Designing a minibinder against the ParB protein of Machinavirus

The target is the chromosome partitioning protein ParB from Machinavirus, possibly a single domain of it, and the binder is a helical protein of 66 residues. Every structure and every effect on binding described here is a computer prediction, and none has been measured.

Target sequence: MGTYREGPESTVTHRSHDYSVDALLDIAERHSLVQIPVSRIEWILNETTLDDERVKNADTDYPIIVLHEGSLYIVLDGAHRLAKAVAEGRDTIAAKILVPANLPKPVR

Starting binder: SDEVDRLRDRVDAVPGRHDPHDPMIRLLRRIIAIRRAGDSPENRARIQRLAARLRRLVERAEAKMQ

Modelled complex:
Amino acid sequence: MGTYREGPESTVTHRSHDYSVDALLDIAERHSLVQIPVSRIEWILNETTLDDERVKNADTDYPIIVLHEGSLYIVLDGAHRLAKAVAEGRDTIAAKILVPANLPKPVR
Amino acid sequence: SDEVDRLRDRVDAVPGRHDPHDPMIRLLRRIIAIRRAGDSPENRARIQRLAARLRRLVERAEAKMQ
Repeated sequence: MGTYREGPESTVTHRSHDYSVDALLDIAERHSLVQIPVSRIEWILNETTLDDERVKNADTDYPIIVLHEGSLYIVLDGAHRLAKAVAEGRDTIAAKILVPANLPKPVR
Repeated sequence: SDEVDRLRDRVDAVPGRHDPHDPMIRLLRRIIAIRRAGDSPENRARIQRLAARLRRLVERAEAKMQ
């Protein structure tokens, strides 16, 4: 499992900084829920092997967190939820979209 | 910051639309996905090779800006 960790003390690495997933969730709480095309973001999973049981049990009712940076839409949280949506053949997934100005202070 | 981060900034600075089929965007996505998959000597070597290819594309695009 790469940097996509879920849990109270999970972090995600972006541009050589580590961000608390809890801090990202707090910030995302104020953002609108949107549906984003799976095709724009599924590439993040191309090299990752995810735990099949966690994918099976993922709850796609909880929106993933996506960063829109430049020409890229990058999943910051919710890899197992995205993988489940891909496995189900869904066209879209619920997300909260952040921009770089929204990012909290990194923890490292 | 590391070379990949600097290359991402340079790609964003090149004028024009960077759609999903743009070779620079495709290389960036590959590099990012490999980094997310895990840190290993093999993955670092793969990223170095892809970053070298990306650098050449960025330099060509920047040269056209002159």

In the starting design, the binder's first helix lies against the target's Arg15, Ser16 and Glu69. Its second helix runs past the target's Leu72, Trp43, Ile44 and Glu47 and reaches the backbone of Val75. From the third helix, the binder's Arg46 forms a salt bridge with that same Glu47. Each trial mutates the binder and is compared with the parent sequence, meaning the best design so far.

1. Arg36, in the binder's second helix, rests against the target's Ile44 and hydrogen bonds to the backbone of Val75. Does R36Q make the predicted association less stable? No, it becomes more stable, and the mutation enters the parent sequence. Gln36 keeps both contacts and adds one with the target's Val12. A shorter, neutral side chain probably suits these nonpolar neighbors while still satisfying the backbone.

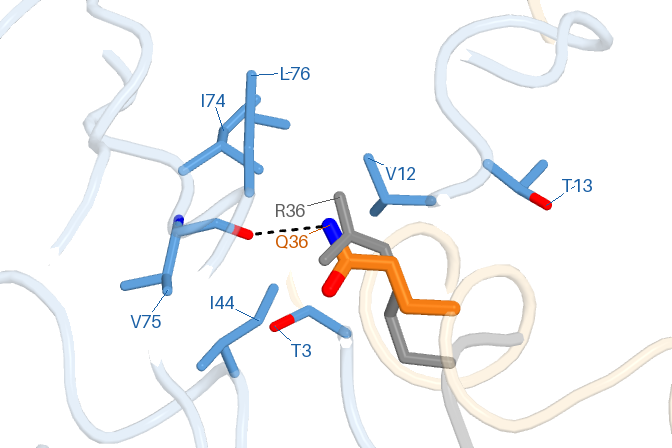
R36Q near the target's Val12, Ile44 and Val75, with the old side chain in gray, the new one in orange and target residues in blue. Here and below, any dashes link polar atoms that lie close in one sampled model; the text follows the consensus of the predictions, so the two can differ.

2. In the binder's first helix, Arg6 has no lasting target contact and Asp12 only grazes the target's Arg15, Gly70 and Ser71. Gln36 holds the contacts just described. Would R6A, D12N and Q36R together be expected to raise or lower binding? Lower it, and by a lot. No reliable bound arrangement emerges. Undoing the previous gain may contribute, but the starting design docked with Arg36, so the other mutations probably matter too.

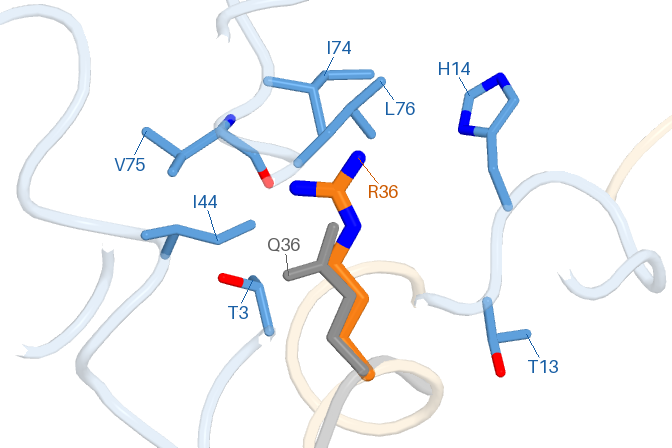
Q36R, overlaid on the parent's pose, near the target's Thr13, Ile44 and Val75.

3. Binder Gln36 sits between the target's Val12 and Ile44, bonded to the Val75 backbone. Is the Q36E version predicted to be a better binder than the parent sequence? No, it is a far poorer one, with no dependable docking. Glutamate has nearly the same shape, but unlike glutamine and arginine its side chain cannot donate a hydrogen bond. That loss, with a negative charge among nonpolar groups, is the likely cause.

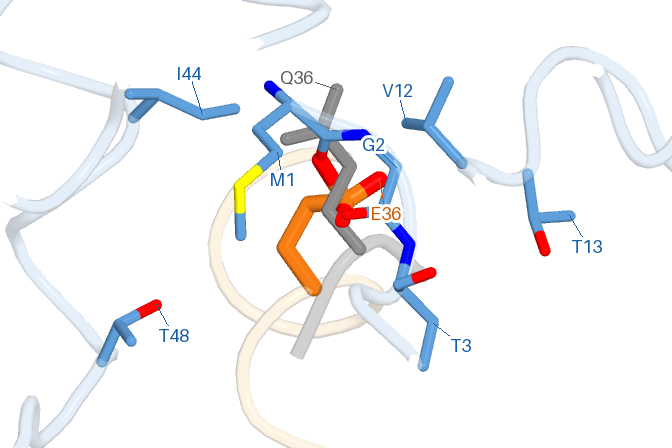
Q36E with the target's Val12, Thr13 and Ile44.

4. The binder's Arg8 pairs with the target's Glu69 and lies against the like-charged Arg15. Binder Asp12 is marginal, and Arg35, in the second helix, hydrogen bonds to the target's Ser16. Where do R8K, D12N and R35Y together belong: stronger predicted binder, weaker, or no change? Much weaker. The model cannot place the binder with confidence, so contacts offer no explanation. D12N has now appeared in two such variants, though never alone.

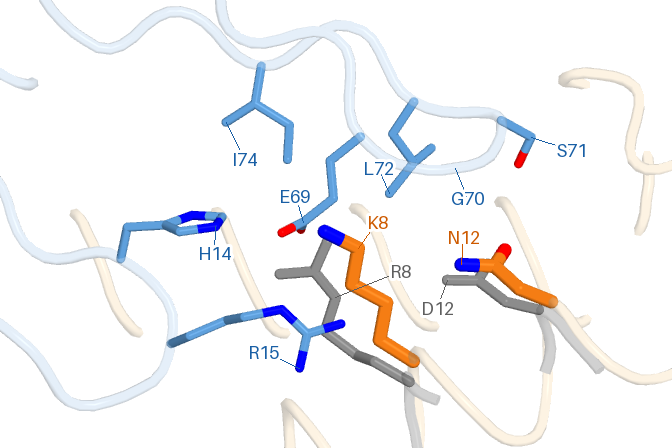
R8K and D12N, overlaid on the parent's pose, near the target's Arg15, Glu69 and Ser71.

5. Asp9, in the binder's first helix, forms a salt bridge with the target's Arg15. In the second helix, Leu28 touches the target's Leu72 and Arg30 just reaches Glu47. If D9Q, L28I and R30H were made, would predicted binding suffer? Yes, severely, and the binder's position becomes uncertain. Removing the charge that pairs with Arg15 is a plausible cause, but the three effects cannot be separated.

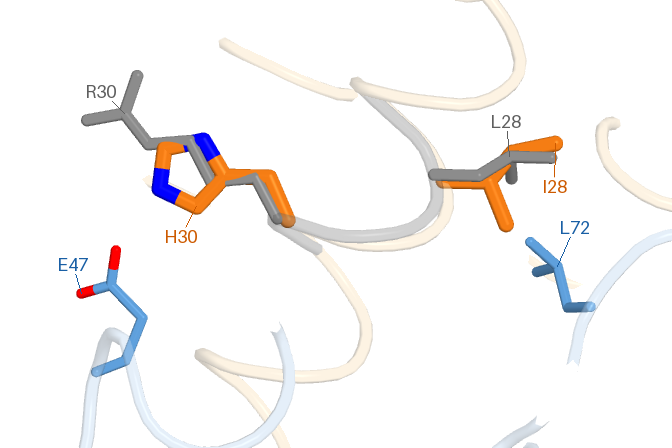
R30H and L28I, overlaid on the parent's pose, with the target's Glu47 and Leu72.

6. Ala33, in the binder's second helix, nestles against the target's Ile44 and Glu47. Does A33M make the modelled association less stable? Yes, it does. Met33 additionally reaches the target's Trp43 and Asn46, but the binder's Ile34 and Ala37 lose Glu47, and its Asp2 loses a hydrogen bond to Ser16. The larger side chain seems to prop the helix away from the surface, gaining contacts at its neighbors' expense.

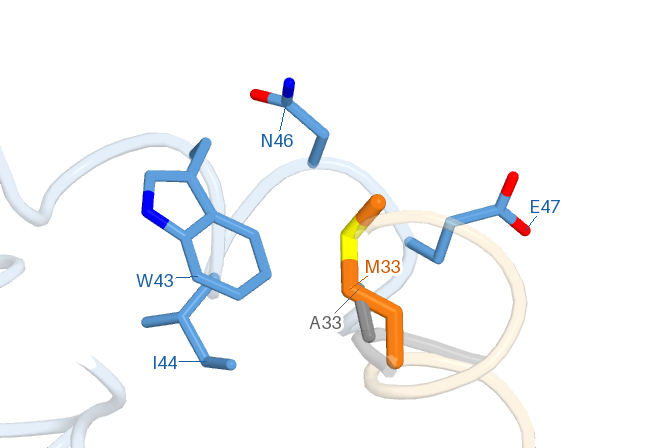
A33M among the target's Trp43, Ile44, Asn46 and Glu47.

7. Binder Arg8 has a salt bridge to the target's Glu69 and a close approach to the target's Arg15. Should R8Q be expected to raise or lower binding? Raise it, most likely, and the mutation is carried forward. Gln8 still lies against Arg15 and now hydrogen bonds to Glu69, while the binder's Arg35 gains contact with Arg15. Relief from repulsion between positive charges apparently outweighs the lost salt bridge.

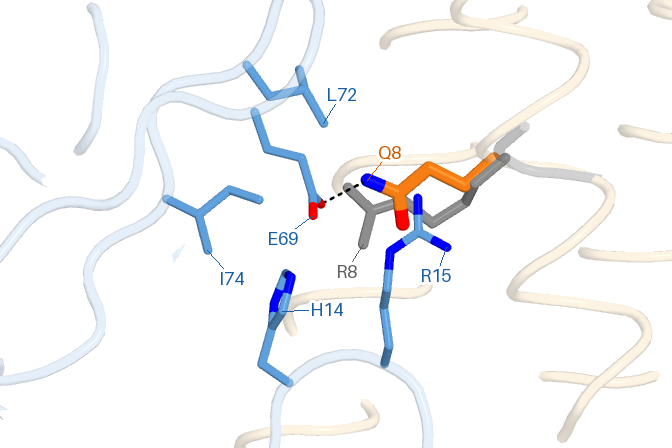
R8Q beside the target's Arg15 and Glu69.

8. Asp5, in the binder's first helix, lies against the target's Arg15 and hydrogen bonds to both Arg15 and Ser16. Is the D5E version a better predicted binder than the parent sequence? No, it is a poorer one. Glu5 still touches Arg15 but loses those hydrogen bonds, and the binder's Gln8 and Arg35 also lose Arg15. New contacts from binder Asp12 to the target's Gly70 and Ser71 do not compensate. With the charge unchanged, the extra methylene probably spoils a closely spaced network.

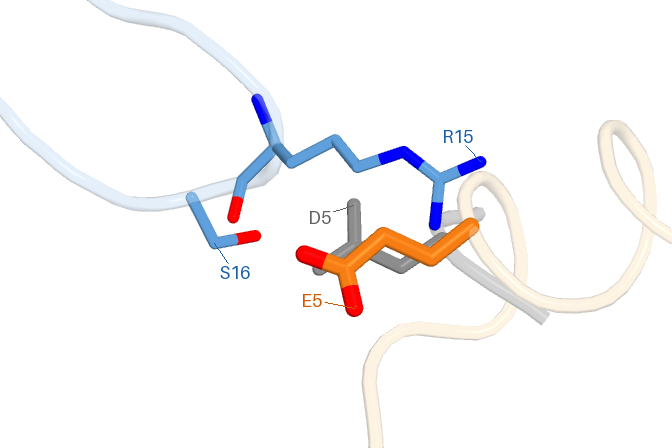
D5E with the target's Arg15 and Ser16.

9. The binder's Arg29, in the second helix, leans on the target's Trp43. Binder Ala33 meets Ile44 and Glu47, and binder Arg46 bridges to Glu47. Do R29A, A33T and R46Q give a stronger predicted binder, a weaker one, or no change? A much weaker one. Ala29 keeps Trp43, but Thr33 retains only Ile44 and Gln46 hardly reaches Glu47. The binder's Gln36 also loses Ile44, and its Ala37 loses Glu47. Crowding at position 33 and the missing salt bridge could both contribute.

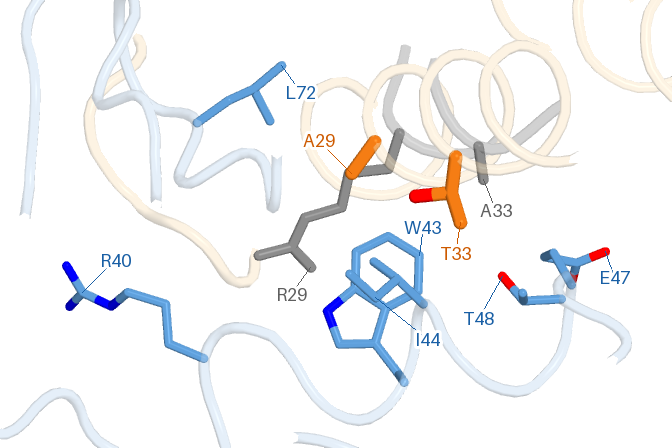
A33T and R29A near the target's Trp43, Ile44 and Glu47.

10. Binder Asp5 makes its hydrogen bonds to the target's Arg15 and Ser16. Would predicted binding suffer with D5N? No, it holds about steady, and the parent sequence keeps Asp5. Asn5 preserves the contacts except for the bond to the Ser16 backbone, and the binder's Arg30 gains a salt bridge to the target's Glu47. Taken with D5E, this suggests that length matters more than charge here.

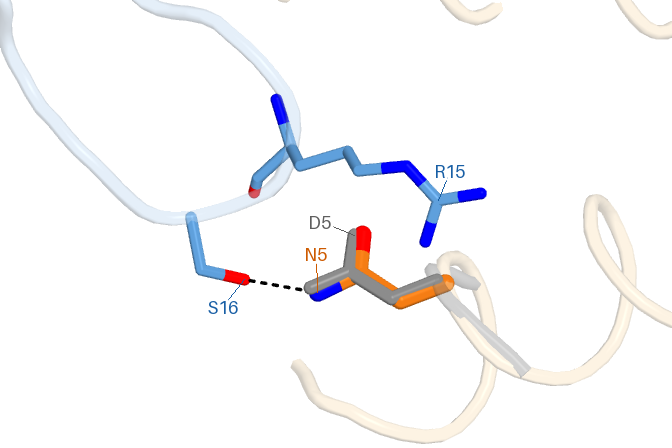
D5N with the target's Arg15 and Ser16.

11. The binder's Gln8 contacts the target's Arg15 and Glu69, its Asp12 skims the surface around Gly70, and its Ala33 meets Ile44 and Glu47. Do Q8Y, D12W and A33R make the computed association less stable? Yes, they do. Tyr8 keeps only Arg15, while Trp12 covers the target's Gly70, Ser71 and Leu72, and Arg33 hydrogen bonds to the target's Asn46 backbone and Thr48. As with A33M, the binder's Ile34 and Ala37 lose Glu47, which makes bulk at position 33 a suspect, though it is not isolated here.

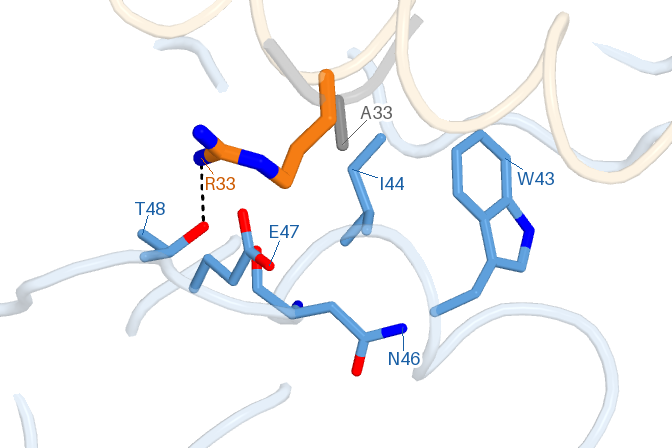
A33R near the target's Ile44, Asn46, Glu47 and Thr48.

12. Binder Gln8 bonds to the target's Glu69, while binder Ala33 and Arg46 both engage the target's Glu47. Would Q8Y, A33K and R46Y be expected to raise or lower binding? Lower it sharply. Tyr8 gives up Glu69, Tyr46 has no stable target contact, and Lys33 reaches the target's Trp43, Ile44 and Asn46. The binder's Ile34 and Ala37 again lose Glu47, and its Gln36 loses Ile44. Binder Arg30 picks up a salt bridge to Glu47, but this apparently cannot offset the loosened packing.

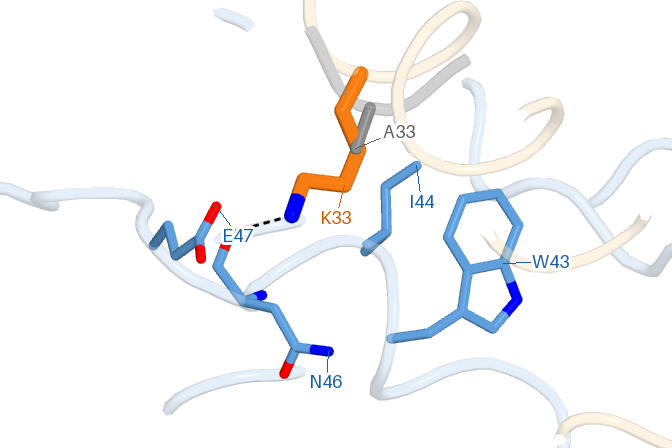
A33K among the target's Trp43, Ile44, Asn46 and Glu47.

13. Ile32, in the binder's second helix, fits against the target's Trp43 and Ile74. Is the I32D version predicted to bind better than the parent sequence? No, it is far poorer, and no credible docking is found. Aspartate probably fails here because it removes hydrophobic packing and would have to shed water to put its charge against nonpolar side chains.

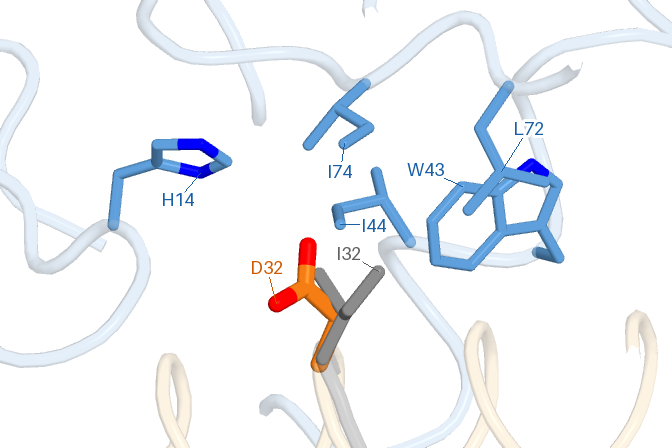
I32D, overlaid on the parent's pose, near the target's Trp43, Leu72 and Ile74.

14. Farther along that helix, binder Ile34 rests on the target's Glu47. Does I34N count as a stronger predicted binder, a weaker one, or no change? Much weaker. Asn34 hydrogen bonds to Glu47 and the binder's Arg30 pairs with it too, but binder Arg46 loses its salt bridge and Ala37 loses its contact. The new polar bonds seem a poor substitute for the old arrangement, and asparagine may also destabilize the helix.

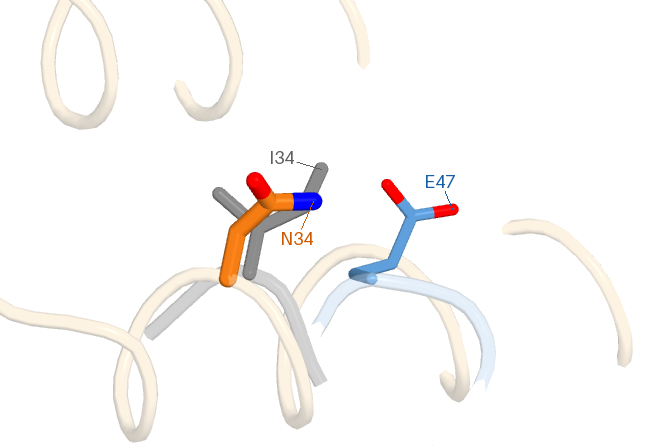
I34N beside the target's Glu47.

15. Binder Gln8 lies along the target's Arg15 and hydrogen bonds to Glu69. If Q8M were made, would modelled binding suffer? No, it stays about level, and Gln8 is retained. Met8 touches Arg15 without bonding to Glu69. That bond therefore looks dispensable, which supports the idea that R8Q helped mainly by removing a positive charge.

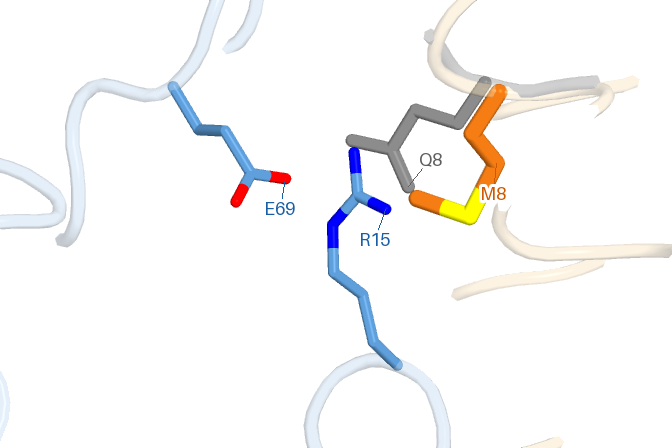
Q8M with the target's Arg15 and Glu69.

16. Binder Asp9 forms a salt bridge with the target's Arg15. Does D9W make the predicted association less stable? Yes, far less. Trp9 lies against Arg15 but cannot pair with its charge, and the binder's Arg35 shifts from Arg15 to the target's Ser16. The lost salt bridge probably matters, and the bulky ring may disturb its neighbors as well.

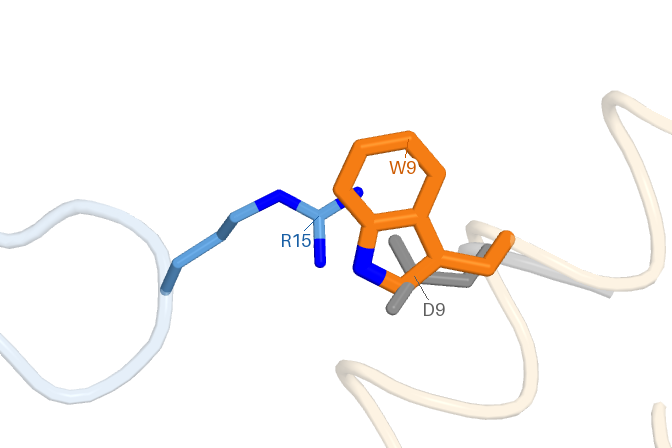
D9W beside the target's Arg15.

17. The binder's Asp12 only brushes the target, its loop residue Gly16 makes no lasting contact, and its Arg29 leans on the target's Trp43. Would D12L, G16E and R29Q be expected to raise or lower binding? Raise it, most likely, and all three enter the parent sequence. Leu12 settles against the target's Glu69 and Leu72, Glu16 stays unengaged, and Gln29 keeps Trp43. Binder Arg30 gains a salt bridge to the target's Glu47, and Ala37 moves from Glu47 to Thr48, although binder Asp9 now nears the like-charged Glu69. Leucine's added packing is an appealing explanation, but the credit belongs to the set.

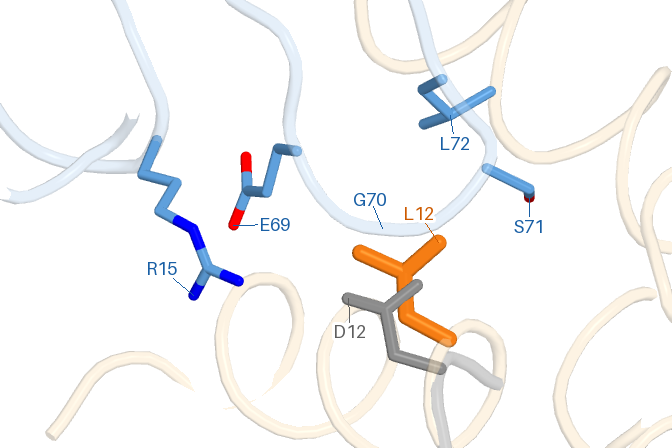
D12L near the target's Glu69, Ser71 and Leu72.

18. Binder Arg35 lies against the target's Arg15 and hydrogen bonds to its backbone. Is the R35L version a better predicted binder than the parent sequence? No, it is a much poorer one. Leu35 only grazes the target's Thr13, and easing binder Asp9 away from Glu69 does not make up for it. Leucine presumably lacks the reach and the hydrogen bond donor needed to engage that loop.

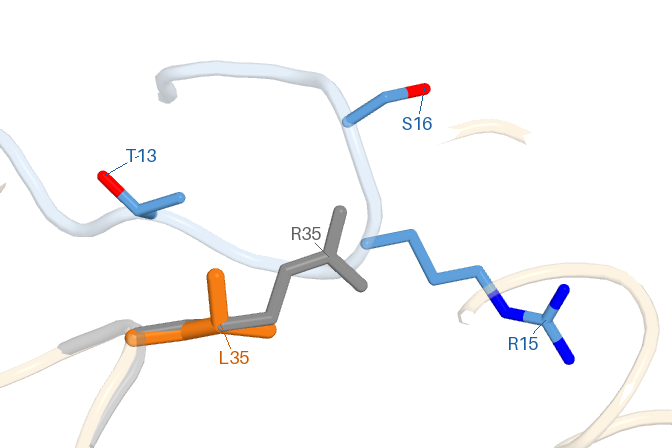
R35L near the target's Thr13, Arg15 and Ser16.

The best design overall comes from trial 17 and carries R8Q, D12L, G16E, R29Q and R36Q. It is predicted to bind far better than the starting design, and its interface is modelled with confidence.

Final binder: SDEVDRLQDRVLAVPERHDPHDPMIRLLQRIIAIRQAGDSPENRARIQRLAARLRRLVERAEAKMQ

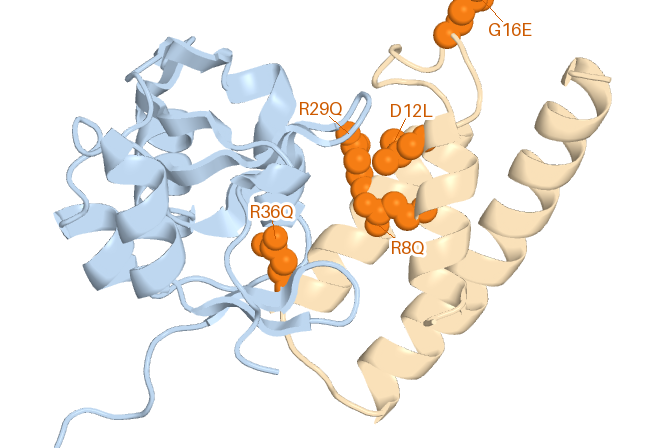
The whole final complex, with the target in pale blue, the binder in pale orange and side chains that differ from the start as orange spheres.

Around the target's Arg15 and Ser16, the predictions favor a precise polar network. The binder does best with a short Asp or Asn at position 5, a neutral Gln or Met at 8, Asp at 9 for the salt bridge, and Arg at 35 to reach the backbone. Leu12 fits against the target's Glu69 and Leu72, although it was tested only alongside other mutations.

Along the binder's second helix, the predictions favor hydrophobic Ile32 against the target's Trp43 and Ile74, and a neutral hydrogen bond donor, Gln36, at the Val75 backbone. Near the target's Glu47, they favor a small Ala33 and a nonpolar Ile34, probably supported by the salt bridge from binder Arg46. They argue against acidic residues at binder positions 32 and 36, extra length at 5, positive charge at 8 and bulk at 33. On this surface, a new contact seems worth little if it displaces those of its neighbors.